Scientist: The target is acetyl-CoA acetyltransferase from Corynebacterium, possibly just one domain of it: MFTPSPSLQRTLSTQTRALDPLEGRFGPGHRLPLPLRKDLPALALEFADWLTFSSLLSPTPSLRLQLTGAESLRGGRFRFRAELTDHASSGRGGAHEIVATGPVSACTQLLSRAGRGLEILTFRQVELHEATATFILAHHPHHHERAKWAFGFGATPQASIASAMSAAAHRIHG

The starting design is a 77-residue minibinder: MLTYEEFLKAAERLFDEYVETLRREAKDPELFEEYVDLGRSHFREVVARAEGGDPDAMLALFRTELKYLILRFREEQ

Co-folded model of the target and the binder:
């Protein structure tokens, strides 16, 4: 007859009571989106500390996209202004504009024009204390077999989208 | 669009305001020191990640982390 040791039982009980990474860092009522929580075991992040978790899924992007303004146009369209910061010095940096129906579409098209295209499979947002976290599951537009989670923070939902998509593009394209 | 230098100034202001809030509300000197140390640890973390990275995202992160620490501090007193 097998009976787990008291130490193993305490470890298993602690694991079942472990706080969600967002709840642990930002307080009660903050939880990772369910699709990401379900993927944590496969990512080897089920028991990762905050630094390990955030460094993997929210890496410093080599090409940072920021939305700096939006102007409403007719027909549900907006002219987005953006800034790309290219830490690899490949000449992709600077100010950009694009017409799109929303910030996700704008970021997708801008990244695609910069050679860092991606296709979003899952999109979720979580409100924090005076900030938003955006979580994205995405893959390469031509290589669909390795979808990757990423996330980013912003003072507004729009800023968090650009941050998250920059991180996703980095995880997908390097 | 924050430069790293602008981020540092803003983050230092947030940290100073945080410490001032803790000092004003403190009832337990040991708990005050503990929360100053926690905030300082978060400050060092975001500074390290902002250099060569995304200062705007790191400032948003730091702001929300400090807000939670204040709420937690109040509850523990």
């Amino acid at each position: 007859m097998f009976t787990p040791s008291p130490s193993l039982q305490r470890t298993l009980s602690t694991q079942t009571r472990a706080l969600d990474p967002l709840e642990g860092r930002f307080g009660p009522g903050h939880r990772l989106p369910l699709p990401l929580r379900k993927d944590l075991p496969a990512l080897a992040l089920e028991f990762a500390d905050w630094l390990t978790f955030s460094s993997l899924l929210s890496p410093t992007p080599s090409l940072r996209l920021q939305l700096t303004g939006a102007e409403s146009l007719r027909g549900g369209r907006f002219r987005f202004r953006a800034e790309l910061t290219d830490h690899a010095s490949s000449g992709r940096g600077g100010a950009h504009e694009i017409v799109a129906t929303g910030p996700v579409s704008a970021c997708t098209q801008l990244l695609s024009r910069a050679g860092r295209g991606l296709e979003i499979l899952t999109f979720r947002q979580v409100e924090l204390h005076e900030a938003t976290a955006t979580f994205i599951l995405a893959h390469h537009p031509h290589h669909h077999e390795r979808a990757k989670w990423a996330f980013g923070f912003g003072a507004t939902p729009q800023a968090s989208i650009a941050s998250a998509m920059s991180a996703a593009a980095h995880r997908i394209h390097g | 669009m924050l430069t790293y230098e602008e981020f540092l100034k803003a983050a230092e202001r947030l940290f100073d305001e945080y410490v001032e809030t803790l000092r004003r509300e403190a009832k337990d000197p040991e708990l005050f020191e503990e929360y100053v140390d926690l905030g300082r640890s978060h400050f060092r973390e975001v500074v390290a990640r902002a250099e060569g990275g995304d200062p705007d995202a790191m400032l948003a992160l730091f702001r929300t982390e400090l807000k939670y620490l204040i709420l937690r501090f109040r509850e523990e007193q």

Colleague: All structures and binding outcomes here are computed predictions, not measurements.

Scientist: What does L66F do? The binder's L66 lies in helix 3 and has no lasting contact with the target.

Colleague: Predicted binding is much weaker, and the mutant has no reliable placement on the target. The contacts don't explain this, though the bulkier ring may disturb the binder's own helix packing. The starting sequence remains the working design.

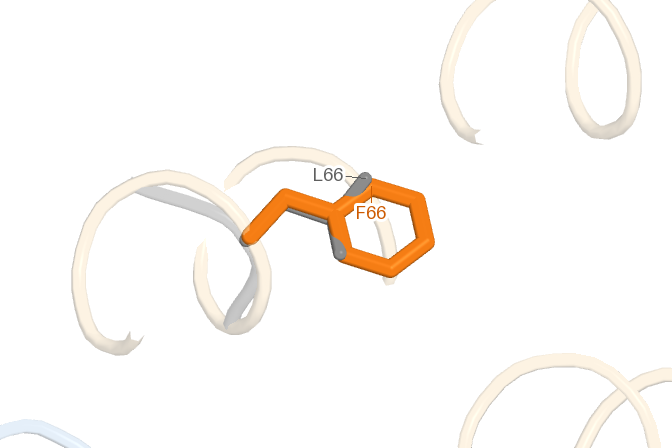
The binder's L66F has no target residue near enough to draw; close-ups show old side chains in gray, new ones in orange and target residues in blue. Throughout, dashed lines are the polar contacts of just the one model drawn; the text follows the consensus of the predictions, so the two can differ.

Scientist: And G53R? This glycine, in the binder's loop before helix 3, only grazes the target's T60, R64 and H87.

Colleague: It weakens predicted binding, so we keep glycine. The modelled complex is uncertain, but arginine could restrict the turn or bring unwelcome positive charge near the target's R64.

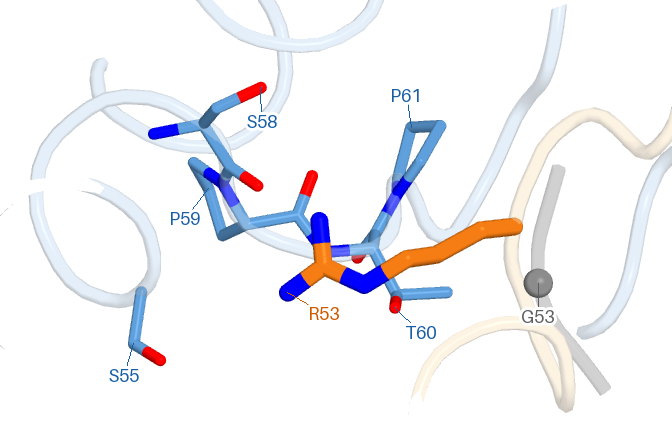
G53R is shown with the target's S55, S58, P59, T60 and P61.

Scientist: How about D54N/E65D/Y68H? The binder's loop residue D54 forms a salt bridge with the target's R64. In helix 3, E65 pairs with the target's R25 and touches F26, while Y68 rests against R25, F26 and G27.

Colleague: Predicted binding is far weaker, with no dependable bound structure, and the mutant is set aside. Asparagine removes a charge, aspartate shortens the reach toward R25, and histidine offers a smaller ring. Any of these could contribute.

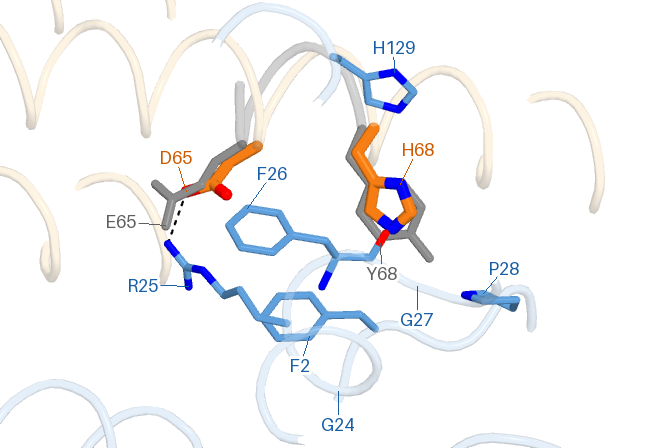
Y68H and E65D appear with target residues including R25, F26, G27 and H129.

Scientist: What about D54Q alone, at that same salt bridge with the target's R64?

Colleague: Predicted binding is stronger, and this becomes the working design. Q54 still lies against R64, but also touches the target's P61 and S163, hydrogen bonding to the latter. The binder's R49 and T64 gain hydrogen bonds to the target backbone at S54 and E130, respectively. The longer, neutral side chain seems to make up for the lost charge pair by reaching new partners.

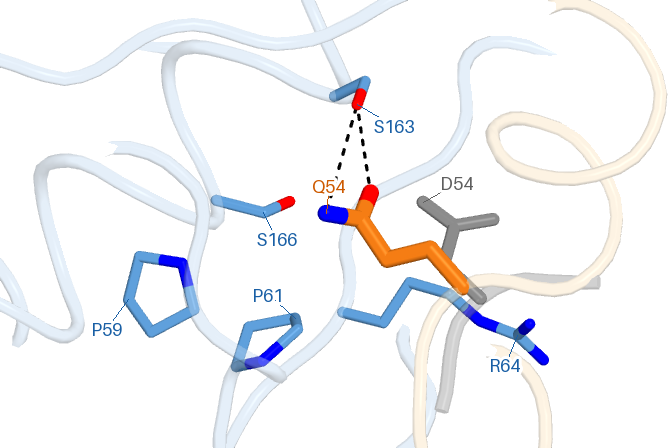
D54Q is shown among the target's P59, P61, R64, S163 and S166.

Scientist: From there, what does R49K/Q54D/L61A do? The binder's R49, in helix 2, hydrogen bonds to the target's S54 and the backbone of S58. Q54 has the contacts you just described, and L61 in helix 3 sits against the target's F26 and F153.

Colleague: The result is much weaker predicted binding, so the working design stands. No trustworthy complex emerges. Q54D undoes the previous replacement, lysine has fewer hydrogen-bond donors than arginine, and alanine strips away hydrophobic surface. This mutant can't separate those effects.

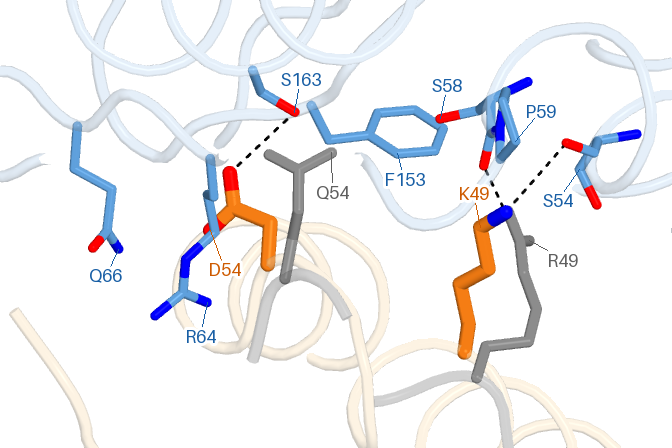
Q54D and R49K appear with target residues including S54, S58, R64 and S163.

Scientist: Take H42R/Q54D/L61Q/E65Q. The binder's H42, in helix 2, hydrogen bonds to the target's R25, which E65 also engages. Q54 reaches the target's S163, and L61 meets the two phenylalanines.

Colleague: Binding is predicted to be far weaker, and none of it is kept. Without a settled placement, I can only infer why. Adding a positive charge and removing a negative one should both disfavor R25, while glutamine at 61 puts a polar group against aromatic rings.

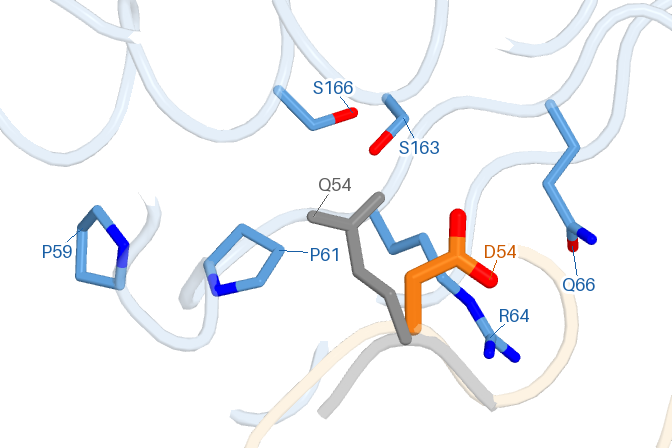
Q54D is drawn with target residues including P61, R64, Q66 and S163.

Scientist: What happens with A57M/T64S/Y68N, all in the binder's helix 3? A57 touches the target's F153. T64 contacts F26, L128 and H129 and bonds to the E130 backbone, and Y68 covers R25 through G27.

Colleague: Predicted binding weakens sharply, leaving the working design unchanged. The mutant's position on the target is unresolved. Methionine may crowd F153, and asparagine can't supply tyrosine's broad face, but I can't isolate either from the serine replacement.

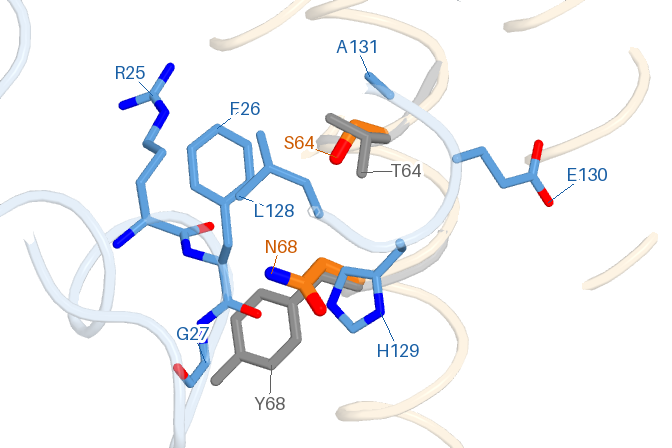
T64S and Y68N are shown with target residues including F26, G27, L128, H129 and E130.

Scientist: And L61A by itself, where the binder's leucine meets the target's F26 and F153?

Colleague: That alone makes predicted binding much weaker, so leucine stays. No convincing complex forms in the prediction. Leucine probably fills a hydrophobic space between the rings that alanine's methyl group can't. This could suffice to explain the earlier mutant containing L61A.

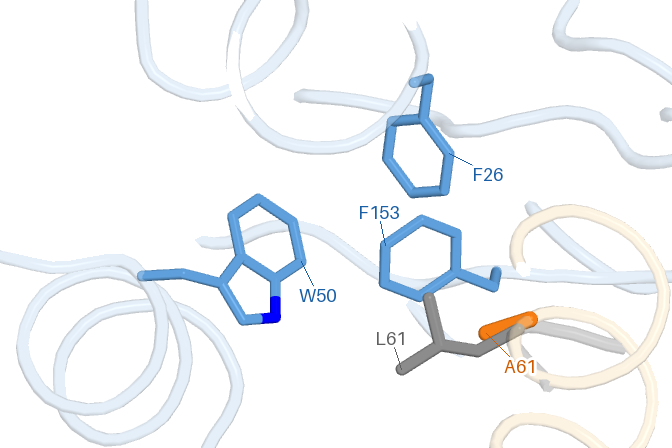
L61A appears beside the target's F26, W50 and F153.

Scientist: How does H42F/R49K/A57S/Y68F fare? On the binder, H42 bonds to the target's R25, R49 bonds to S54 and S58, A57 touches F153, and Y68 lies along R25 through G27.

Colleague: It has far weaker predicted binding and is dropped. Its bound arrangement is uncertain. F42 can't make histidine's hydrogen bond, K49 may not reproduce arginine's network, S57 adds polarity beside a ring, and F68 lacks the hydroxyl. No single replacement can take the blame.

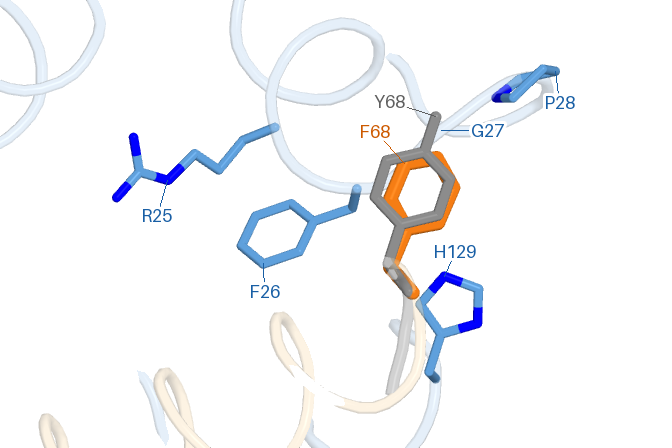
Y68F is drawn with the target's R25, F26, G27, P28 and H129.

Scientist: What about L38W/Q54D/T64A? The binder's L38, in helix 2, has no regular target partner. Q54 touches the target's P61, R64 and S163, while T64 sits against F26, L128 and H129 and bonds to the E130 backbone.

Colleague: Predicted binding strengthens, and all three enter the working design. W38 reaches the target's L8, D54 restores the salt bridge with R64, and A64 still touches F26 and H129. The binder's R63 loses contact with E130.

Tryptophan may add useful hydrophobic contact, and alanine favors a helix more than threonine does. Since glutamine was preferred at 54 when changed alone, the gain probably comes from the other replacements, though I can't divide the credit. Threonine's hydrogen bond appears dispensable here.

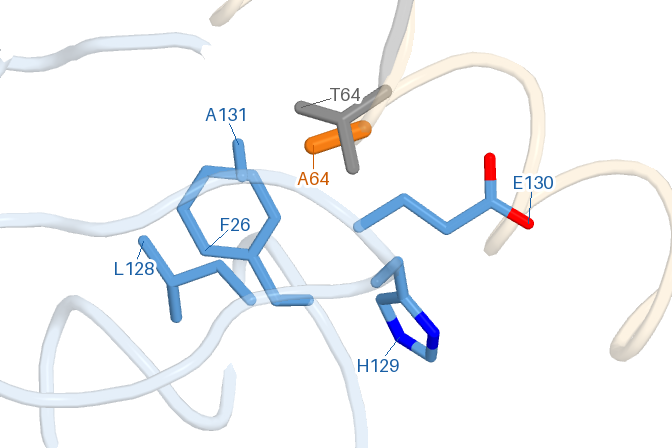
T64A is shown with the target's F26, L128, H129, E130 and A131.

Scientist: Consider A10E/E34K/W38I/E75R. The binder's A10 in helix 1 and E75 in helix 3 have no consistent target contacts. In helix 2, E34 brushes the target's S5 and S7, and W38 touches L8.

Colleague: This mutant is predicted to bind more strongly and takes over as the working design. None of the new residues holds a contact with the target, so the interface doesn't explain it. Changes in the binder's own packing or surface charge are possible causes. The tryptophan contact with L8 is evidently not required.

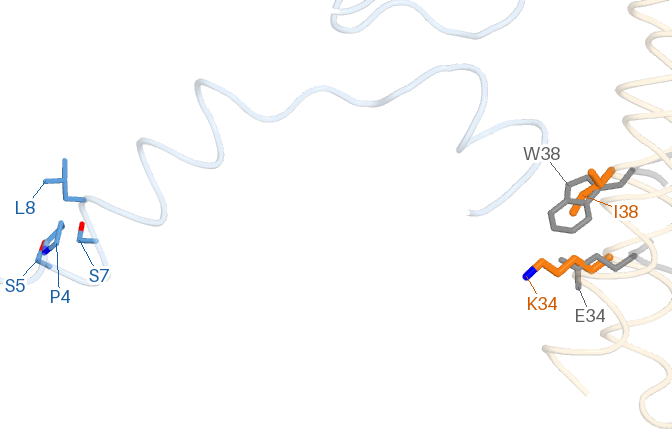
W38I and E34K appear near the target's P4, S5, S7 and L8.

Scientist: What does R49H do? In this working design, the binder's R49 hydrogen bonds to the target's S54.

Colleague: Predicted binding is weaker, and arginine is retained. H49 only skims the target's L51, S55 and T60, and the bond to S54 is gone. Histidine is probably too short and rigid to put a donor in the same place.

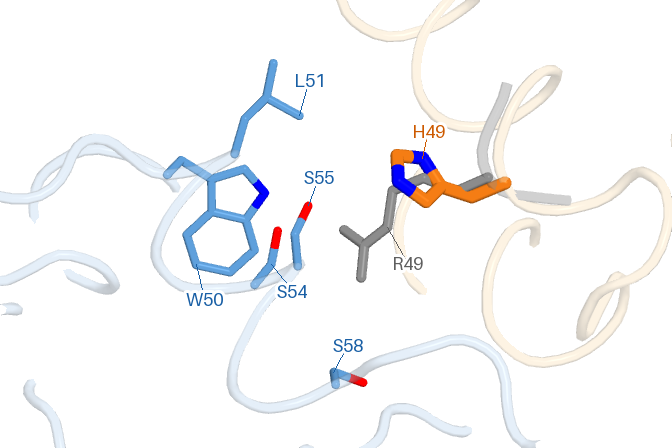
R49H is drawn with the target's W50, L51, S54, S55 and S58.

Scientist: And E45R? The binder's E45, in helix 2, makes a salt bridge with the target's R25.

Colleague: The reversal gives weaker predicted binding, so glutamate stays. R45 touches the target's L51 but puts its positive charge close to R25. The binder's G52 gains a backbone hydrogen bond to the target's H87, while R49 loses its bond to S54. Trading attraction for repulsion likely outweighs the added contacts.

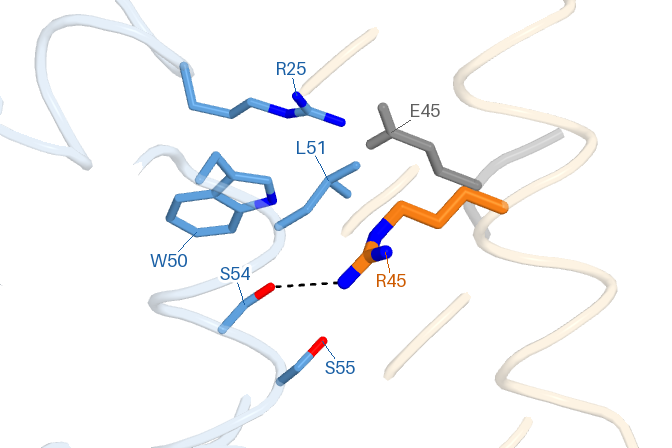
E45R is shown with the target's R25, W50, L51, S54 and S55.

Scientist: What about G53S/E65R/Y68F? The binder's G53 lightly touches the target's T60, R64 and H87. E65 pairs with R25 and contacts F26, and Y68 now reaches H129 as well as R25 through G27.

Colleague: Predicted binding is far weaker, and we keep the working design. There is no reliable complex to inspect. Arginine at 65 would face R25 with a like charge, a plausible cause, but stiffening the loop or removing tyrosine's hydroxyl could also matter.

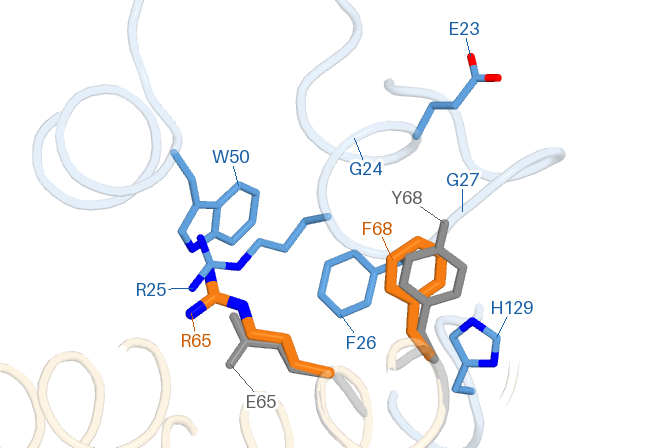
Y68F and E65R appear with target residues including R25, F26, G27 and H129.

Scientist: How about D54N/L61I/E65Q/Y68F? The binder's D54 and E65 pair with the target's R64 and R25, respectively. L61 meets F26 and F153, and Y68 touches R25 through G27 and H129.

Colleague: Much weaker binding is predicted, so these aren't carried forward. The mutant's placement is again uncertain. Although the replacements preserve approximate size, they neutralize both acids, move leucine's branch nearer the backbone and remove a hydroxyl. Similar size apparently isn't enough, though their individual effects are unknown.

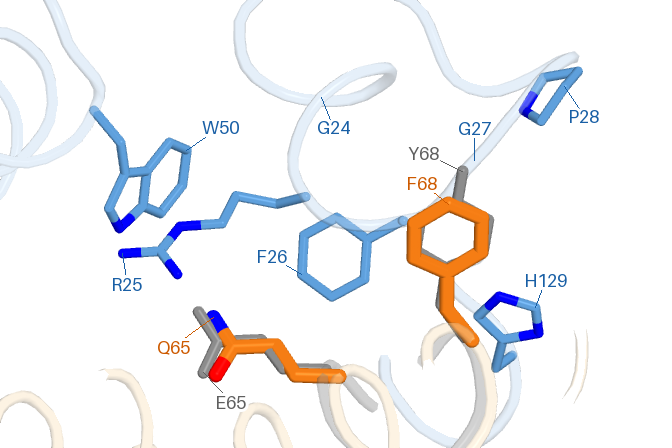
Y68F and E65Q are drawn with target residues including R25, F26, W50 and H129.

Scientist: Which design comes out best overall?

Colleague: The working design that follows A10E/E34K/W38I/E75R. It differs from the start by A10E/E34K/L38I/T64A/E75R, with far stronger predicted binding and a confidently modelled interface. Its sequence is: MLTYEEFLKEAERLFDEYVETLRREAKDPELFEKYVDIGRSHFREVVARAEGGDPDAMLALFRAELKYLILRFRREQ

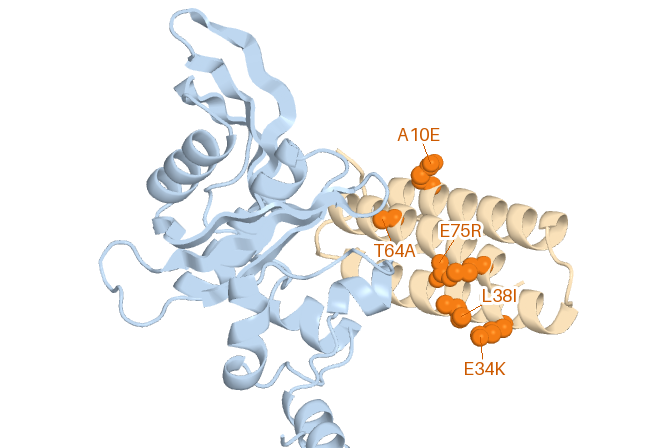
The final complex shows the target in pale blue and the binder in pale orange, with side chains that differ from the start as orange spheres.

Scientist: So what does this target want from a binder?

Colleague: The predictions favor a hydrophobic face on helix 3, with leucine at 61 against the target's F26 and F153 and small alanines at 57, 60 and 64 around it. Tyrosine at 68 covers the target's R25 through G27 and H129, although it is never replaced alone.

Around that face, they favor glutamates at binder positions 45 and 65 and histidine at 42 for the target's R25, with the clearest evidence at 45. A long hydrogen-bond donor, arginine, suits 49. Position 54 accepts aspartate or glutamine beside the target's R64, and glutamine is preferred in the only direct comparison. The binder's D56 bonds to the target's Q66 and K67 pairs with E130, though neither is varied.

The predictions argue against positive charge near the target's R25 and, on the binder, against shrinking L61, shortening R49, placing arginine at 53 or introducing phenylalanine at 66.